Substitutions in a minibinder against Endonuclease III

A leucine on a surface loop of Endonuclease III, a DNA repair enzyme, stands out as a hydrophobic side chain in a site rich in arginine and lysine. The binder considered here is a helical miniprotein of 75 residues. All structures and binding outcomes below are computed predictions, with no experimental measurement behind them.

Target sequence: MTLAEREELFRRFQEKSPSPQTELEFSSPYTLLVAVVLSAQATDVGVNKATGPLFAVADTPAKIVALGEEKVRDYIKTIGLYRNKAKNVIALSRILLEKHGGEIPRDREALEALPGVGRKTANVVLNVAFGEETMAVDTHIFRLSNRLGLAPGKTPLEVELKLLKRIPKPYMRDAHHWLILHGRYICKARKPDCPRCFVSDLCKFKAKTTAEAAPAPKTKSKAKAKPKARAKSKAKTASKA

Starting binder: MSAYMRDFDENREEFERLFSRLERAYRRYRREGSREAEEELVQARQGFSKYGFDLSYPAEQLLRLYEEYREQYGQ

The two are predicted to dock like this:
Amino acid sequence: MTLAEREELFRRFQEKSPSPQTELEFSSPYTLLVAVVLSAQATDVGVNKATGPLFAVADTPAKIVALGEEKVRDYIKTIGLYRNKAKNVIALSRILLEKHGGEIPRDREALEALPGVGRKTANVVLNVAFGEETMAVDTHIFRLSNRLGLAPGKTPLEVELKLLKRIPKPYMRDAHHWLILHGRYICKARKPDCPRCFVSDLCKFKAKTTAEAAPAPKTKSKAKAKPKARAKSKAKTASKA
Amino acid sequence: MSAYMRDFDENREEFERLFSRLERAYRRYRREGSREAEEELVQARQGFSKYGFDLSYPAEQLLRLYEEYREQYGQ
Repeated sequence: MTLAEREELFRRFQEKSPSPQTELEFSSPYTLLVAVVLSAQATDVGVNKATGPLFAVADTPAKIVALGEEKVRDYIKTIGLYRNKAKNVIALSRILLEKHGGEIPRDREALEALPGVGRKTANVVLNVAFGEETMAVDTHIFRLSNRLGLAPGKTPLEVELKLLKRIPKPYMRDAHHWLILHGRYICKARKPDCPRCFVSDLCKFKAKTTAEAAPAPKTKSKAKAKPKARAKSKAKTASKA
Repeated sequence: MSAYMRDFDENREEFERLFSRLERAYRRYRREGSREAEEELVQARQGFSKYGFDLSYPAEQLLRLYEEYREQYGQ
């Protein structure tokens, strides 16, 4: 994908969605971090359903530690890997209290040292909570970068480093959310909705789909009807499981 | 670029073993939901961390992405 094509790609994303937002619900850098940790192998809807009640009773590191691992586990047991996630949420909260004054450190290495927090989670928190121009590469961004020819790579880190060089600087802060939302709702893993893709003419993917030929009764054609809940907060989207 | 990222093609057999373990662990966890199945899935996911795939990546989506990746790049 040429420089001119990359400029046009992101110009169209910005025109279509001038202020892209996370679908995870949070009220602080801490609740964002917890929500992103919980979102591994879970949907944003499923995470929000568990974190609503949890954050109503415990929305700080001190309150989470006081609530205890067993009760945290009970609040999140509908989420995959909930036993490991509850352990990590308690452990990371203790570290925040002991080493960071109960605050989220604005530093990728310090974030990655927290239990359950890898490079992708750290990049999301830095971008969403602190406005930094990081590029967290989840499975949506990985897929889109390869399909589009935007930043082809064999690992998320290779794709991240290429994206940081290939995304025009004016678009870098918002590109994470544009790409995630496009991958979530249009360029899907099993069946990309290429007929609805507003950048299909720039896309290098060789296996583009076409409009459904007819017949079929409309038992599964809800691709255009996506009742995204209303605007839950203007807070940002992390990766969607 | 780190050496382990360049080693992906040179370590194809290791990645195939990692994905095979991940698939078995994922199917087991979906079937059983037990503590032991959860621990095995966490361990299978940890095997990817030195290659930039941490536990935040959903196992199902990672397995699907691997299949797409193989098809796209002539696996």

Each step is compared with the reference, meaning the best design so far. Substituted residues always belong to the binder.

Step 1 changes Arg45 to Leu in helix 3, and the variant is predicted to bind more tightly. The starting design has no reliable placement on the target, whereas this one docks with Leu45 against target Gln41. Removing a positive charge near a basic surface may help as much as the new packing. This becomes the reference.

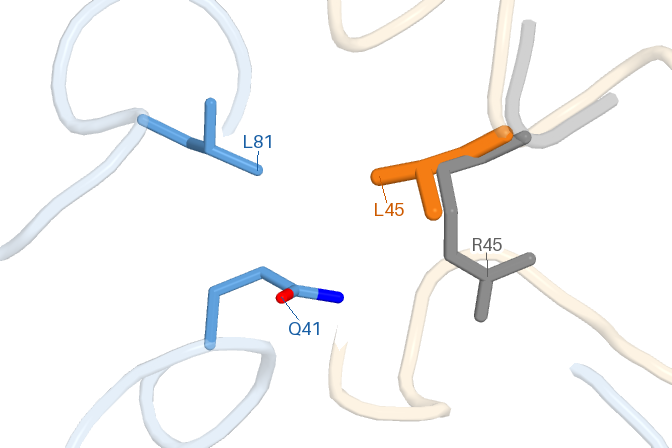
Arg45 to Leu near target Gln41 and Leu81, with the old side chain gray, the new one orange and target residues blue. Each close-up shows one of several predicted models, with close polar atoms joined by dashes; only those that persist from model to model count as bonds in the text.

Step 2, Tyr29 to Lys in helix 2, gives a large predicted loss. The tyrosine rests against target Leu81 and hydrogen bonds to its backbone, while the lysine variant cannot be placed with confidence. A flexible, charged chain is probably a poor substitute for a ring that does both jobs. Tyr29 stays.

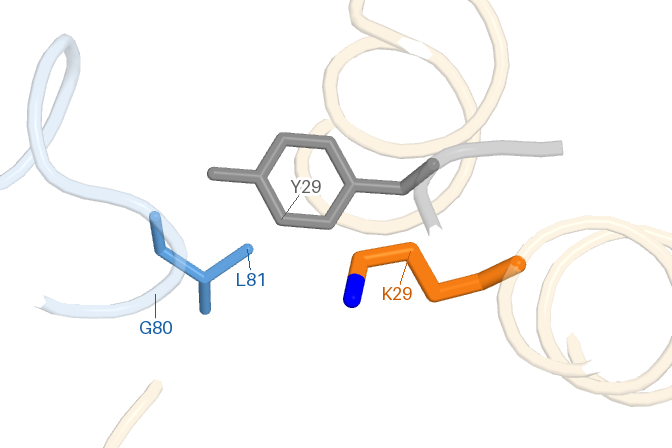
Tyr29 to Lys, with target Gly80 and Leu81.

Step 3, Leu65 to Phe in helix 4, leaves the prediction about level. Either side chain lies against target Phe142, so leucine seems to supply enough hydrophobic surface, and it is retained.

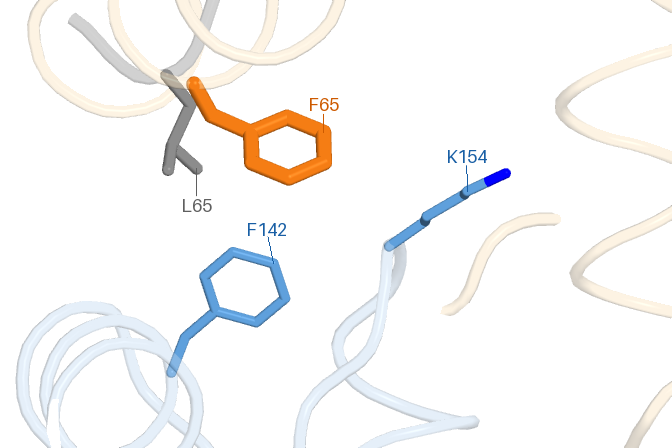
Leu65 to Phe, with target Phe142 and Lys154.

In step 4, Gln61 to Glu in helix 4 comes out ahead in the prediction. Glutamate keeps the glutamine's contact with target Thr139 and adds a salt bridge to target Arg143. The side chains are nearly the same shape, which points to charge as the cause. Glu61 is carried forward.

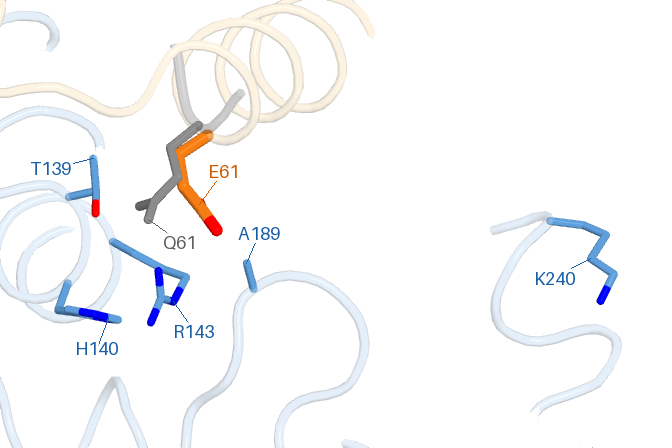
Gln61 to Glu near target Thr139, His140 and Arg143.

Step 5 changes Glu38 to Lys in helix 3 and yields a far poorer predicted binder. On the target, the glutamate lies against Leu81 and Arg83, forms a salt bridge with Arg83, and hydrogen bonds to the backbone of Tyr82, Arg83 and Asn84. Lysine reverses the charge and cannot accept bonds from backbone NH groups, which likely explains why no dependable pose remains. Glu38 stays.

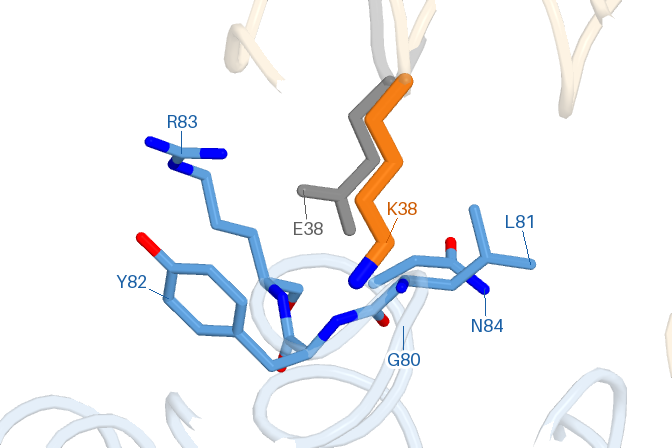
Glu38 to Lys laid onto the earlier pose, with target Gly80 through Asn84.

With step 6, Val42 to Arg in helix 3, the design is predicted to bind more weakly. Valine fits against target Leu81 and Asn84, but arginine only grazes Asn84. A new contact between binder Phe53 and target Phe142 apparently cannot offset the lost packing, and valine is kept.

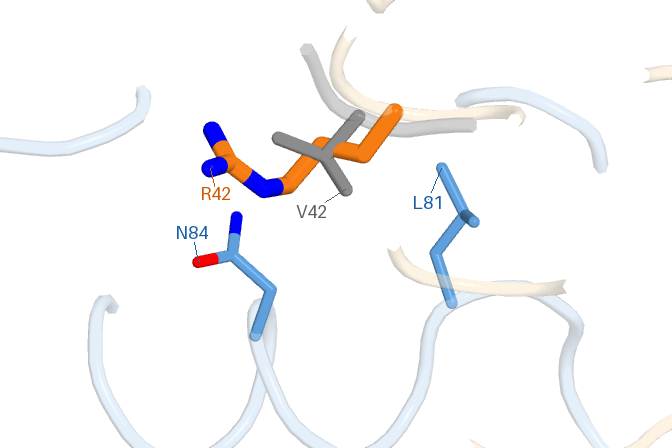
Val42 to Arg, with target Leu81 and Asn84.

Step 7, Glu38 to Asn, falls far behind in the prediction and is dropped. The binder no longer docks convincingly. Asparagine can hydrogen bond, but it is shorter and neutral, so it probably cannot reproduce the glutamate's hold on target Arg83 and the neighboring backbone.

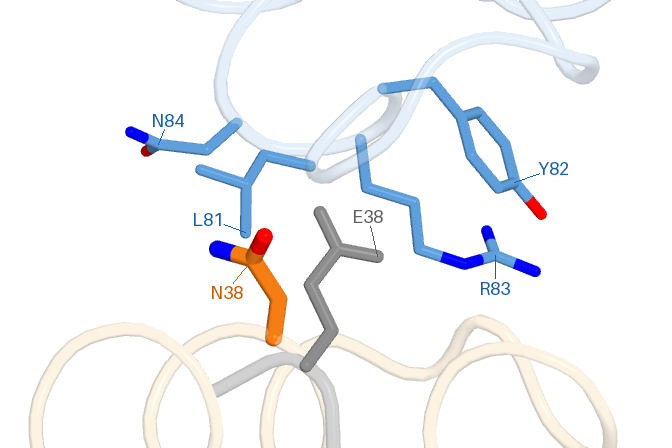
Glu38 to Asn beside target Leu81 through Asn84.

Step 8, Asp7 to Leu in helix 1, brings a predicted gain. The aspartate has no consistent partner, while leucine leans on target Lys154, whose long carbon chain offers nonpolar surface. Nearby, binder Ala3 now meets target Gly153, and binder Tyr4 meets target Asn146 and Lys154, suggesting that this whole end of the helix settles in. Leu7 joins the reference.

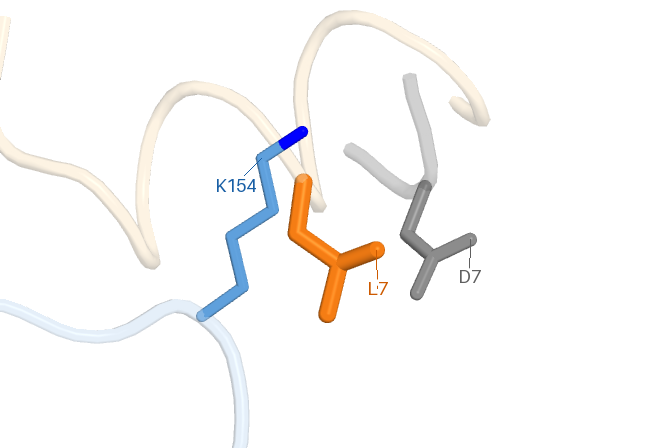
Asp7 to Leu at target Lys154, with the old binder laid onto the new pose.

Step 9, Ala59 to Ser in helix 4, makes little predicted difference. The backbone hydrogen bond to target Gln41 persists, and the hydroxyl also bonds to that residue, perhaps only replacing a bond to water. Alanine remains.

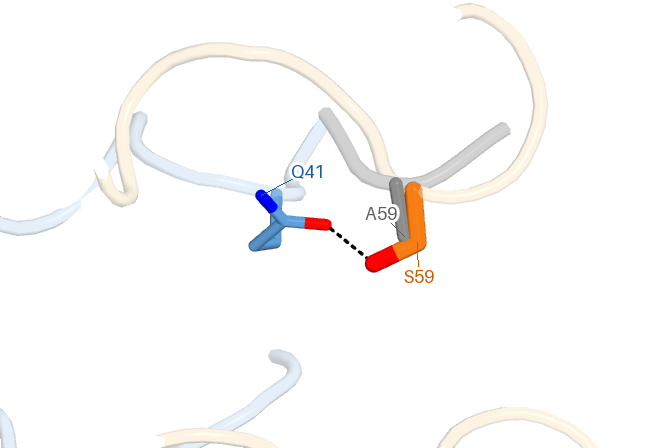
Ala59 to Ser, with target Gln41.

In step 10, Tyr4 to Phe in helix 1 is predicted to bind about as well as the reference. Tyrosine contacts target Phe142, Asn146 and Lys154, whereas phenylalanine just brushes Gly153 and Lys154. In the binder, Leu65 loses target Phe142, Arg6 nears the like charge of target Lys154, and Leu45 regains a lapsed contact with target Gln41. These mostly unfavorable shifts do not explain the tie. Tyr4 stays.

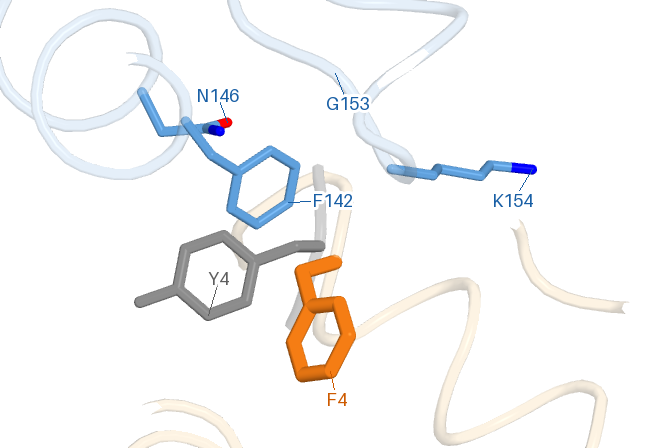
Tyr4 to Phe among target Phe142, Asn146, Gly153 and Lys154.

Step 11 changes Phe53 to Tyr in the loop before helix 4, with essentially no predicted effect. Both rings sit against target Phe142 and Pro156. The added hydroxyl bonds to the backbone of target Lys154 without evident benefit, so the reference stands.

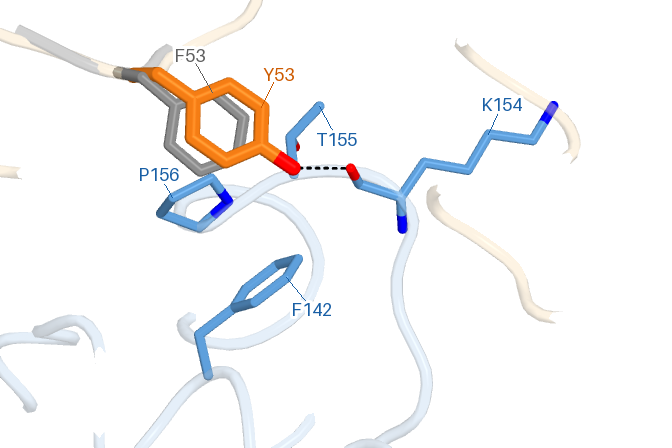
Phe53 to Tyr, with target Phe142, Lys154 and Pro156.

Step 12, Glu38 to Trp, is predicted to bind much more weakly and is set aside. No trustworthy pose replaces the one in which glutamate grips target Leu81 through Asn84. A bulky, uncharged ring presumably cannot satisfy a spot suited to a carboxylate.

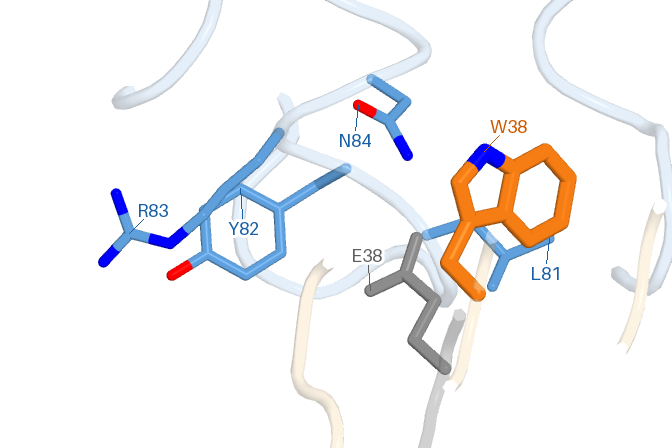
Glu38 to Trp beside target Leu81 through Asn84.

Step 13 combines Tyr4 to Phe with Glu38 to Ala, for a predicted loss. Phe4 retains only target Phe142, and Ala38 trades the glutamate's network for a glancing contact with target Leu81. Binder Gly33, Leu41 and Val42 lose target Arg83, Leu81 and Asn84, respectively. Since Phe4 alone is neutral, Ala38 is the likely cause. A pose does survive, perhaps because alanine is small enough to avoid clashes. Neither substitution is kept.

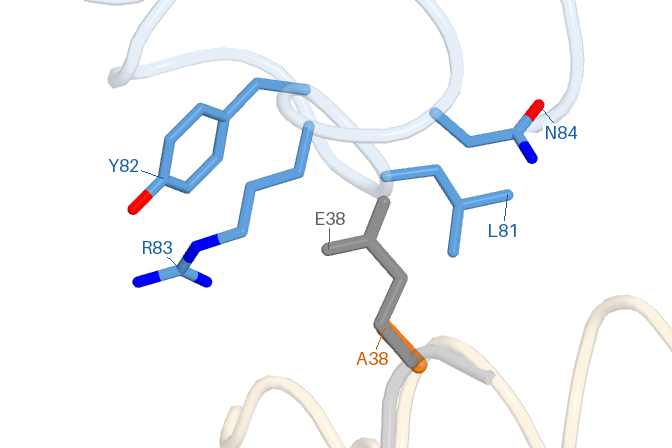
Glu38 to Ala beside target Leu81 through Asn84.

In step 14, Glu61 to Ile comes out behind in the prediction. The salt bridge to target Arg143 disappears and the contact with target Thr139 becomes marginal, while binder Arg64 and Leu65 lose target Ala189 and Phe142. This polar spot seems ill suited to a branched hydrocarbon, and the reference is unchanged.

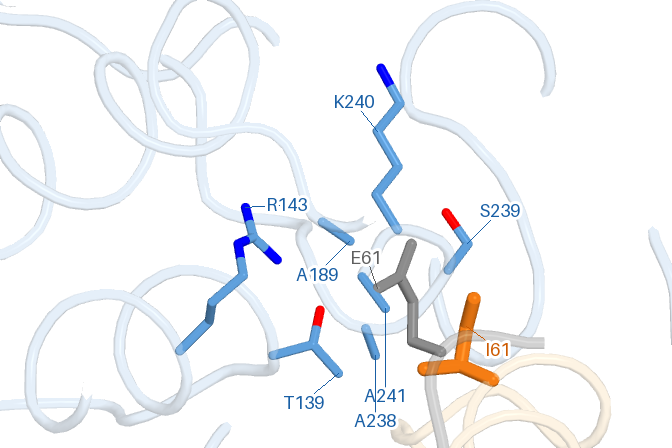
Glu61 to Ile near target Thr139, Arg143 and Ala189.

Step 15 pairs Arg35 to Trp with Val42 to Phe, both in helix 3, and gives a poorer predicted binder. Trp35 keeps the arginine's contact with target Arg83 and adds Asn84. Phe42 keeps target Asn84 but loses Leu81, and binder Tyr4 leaves target Asn146 and Lys154. Losing Leu81 echoes step 6, though neither substitution can be blamed separately. Both are dropped.

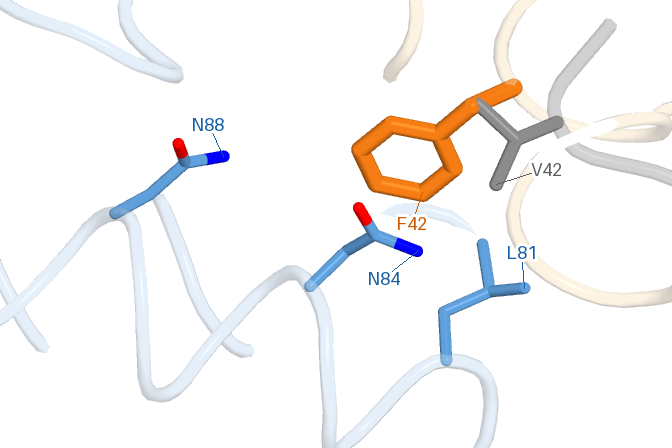
Val42 to Phe, with target Leu81, Asn84 and Asn88.

Step 16, Pro58 to Tyr just before helix 4, produces a large predicted loss. Proline only skims target Gln41 and Thr139, so its contacts do not explain why the variant lacks a credible pose. Its rigid ring may shape the loop, or tyrosine may simply not fit. Pro58 stays.

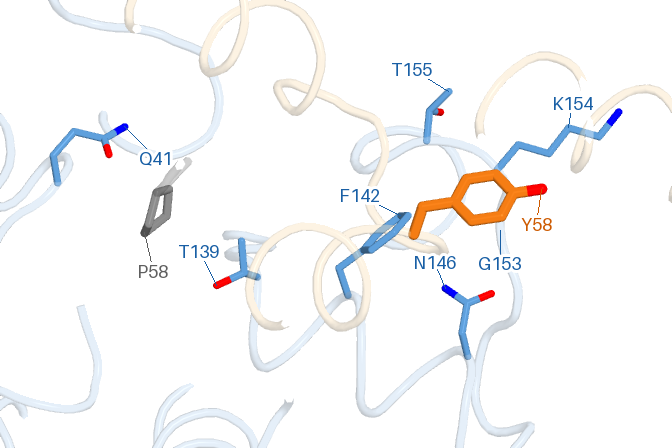
Pro58 to Tyr laid onto the earlier pose, with target Gln41, Thr139 and Phe142.

Step 17, Ser56 to Asp in the same loop, roughly ties in the prediction. Serine hydrogen bonds to target Lys120 through both backbone and side chain, while aspartate rests against Lys120 and bonds to target Thr121. It looks like an even trade, and serine is retained.

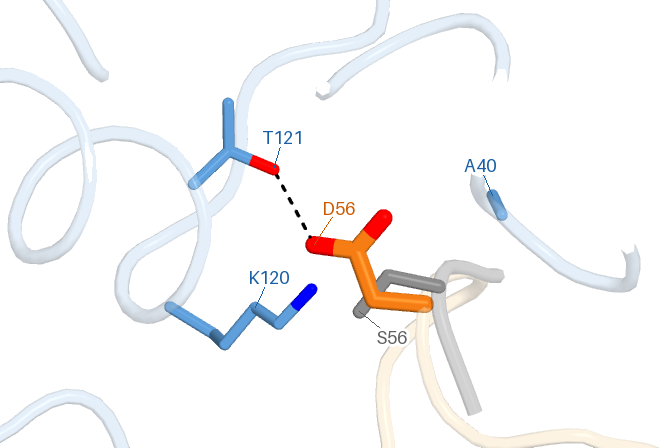
Ser56 to Asp, with target Ala40, Lys120 and Thr121.

Step 18 combines Glu61 to Asp with Arg64 to Glu in helix 4, and is predicted to bind more tightly. Asp61 gives up the salt bridge to target Arg143 but stays against target Thr139 and now hydrogen bonds to it. Glu64 still touches target Ala189, without the arginine's close approach to the like charge of target Arg190. The new bond, reduced repulsion or both could be responsible. The pair is kept.

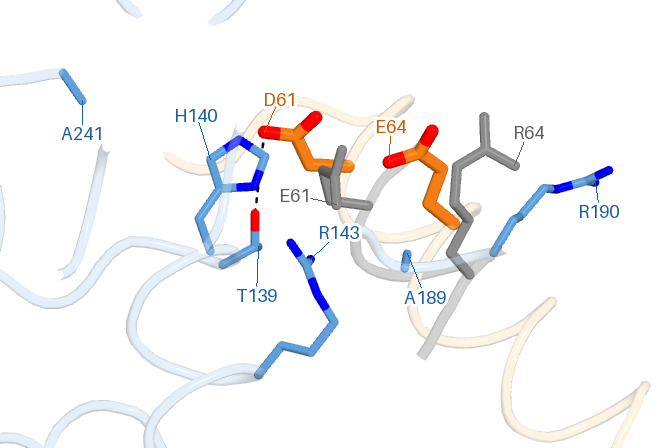
Glu61 to Asp and Arg64 to Glu near target Thr139, Arg143, Ala189 and Arg190.

That variant is the best of the series, differing from the start by Leu7, Leu45, Asp61 and Glu64. It is a far better predicted binder than the starting design and has a confidently modelled interface.

Final binder: MSAYMRLFDENREEFERLFSRLERAYRRYRREGSREAEEELVQALQGFSKYGFDLSYPAEDLLELYEEYREQYGQ

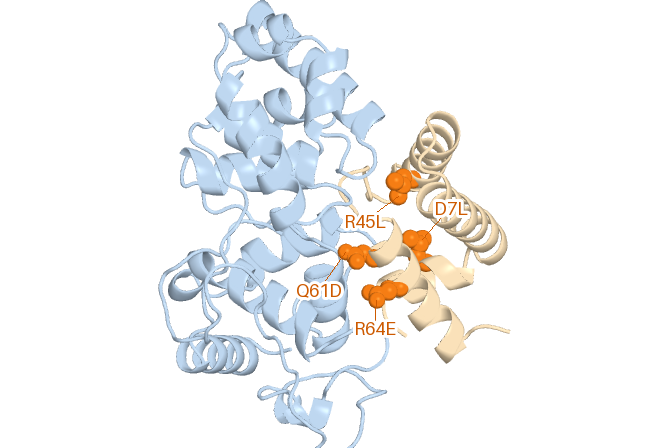
The final complex, with the target pale blue, the binder pale orange and side chains that differ from the start as orange spheres.

Against this target, the predictions favor a close fit around Leu81 through Asn84. On the binder, that means glutamate at 38 for the backbone and Arg83, tyrosine at 29, and aliphatic side chains at 41 and 42 against Leu81. They also favor keeping Pro58 in the binder's central loop, where neighboring backbone groups bond to target Gln41 and Lys120 and binder Tyr57 lies along target Val137 through Thr139. Leucine is preferred to the original charged residues at 7, facing target Lys154, and at 45, although Leu45 has no steady contact in the final model. Binder Tyr4, Phe53 and Leu65 supply hydrophobic cover for target Phe142, and an acidic face on helix 4, made of Asp61, Glu64 and Glu68, appears to suit the region of target Arg143, Arg147 and Arg190.

The predictions disfavor every tested replacement of binder Tyr29, Glu38 and Pro58, along with isoleucine at 61 and, less certainly, large side chains at 42. Extra hydroxyl hydrogen bonds at 53 or 59 bring no predicted gain.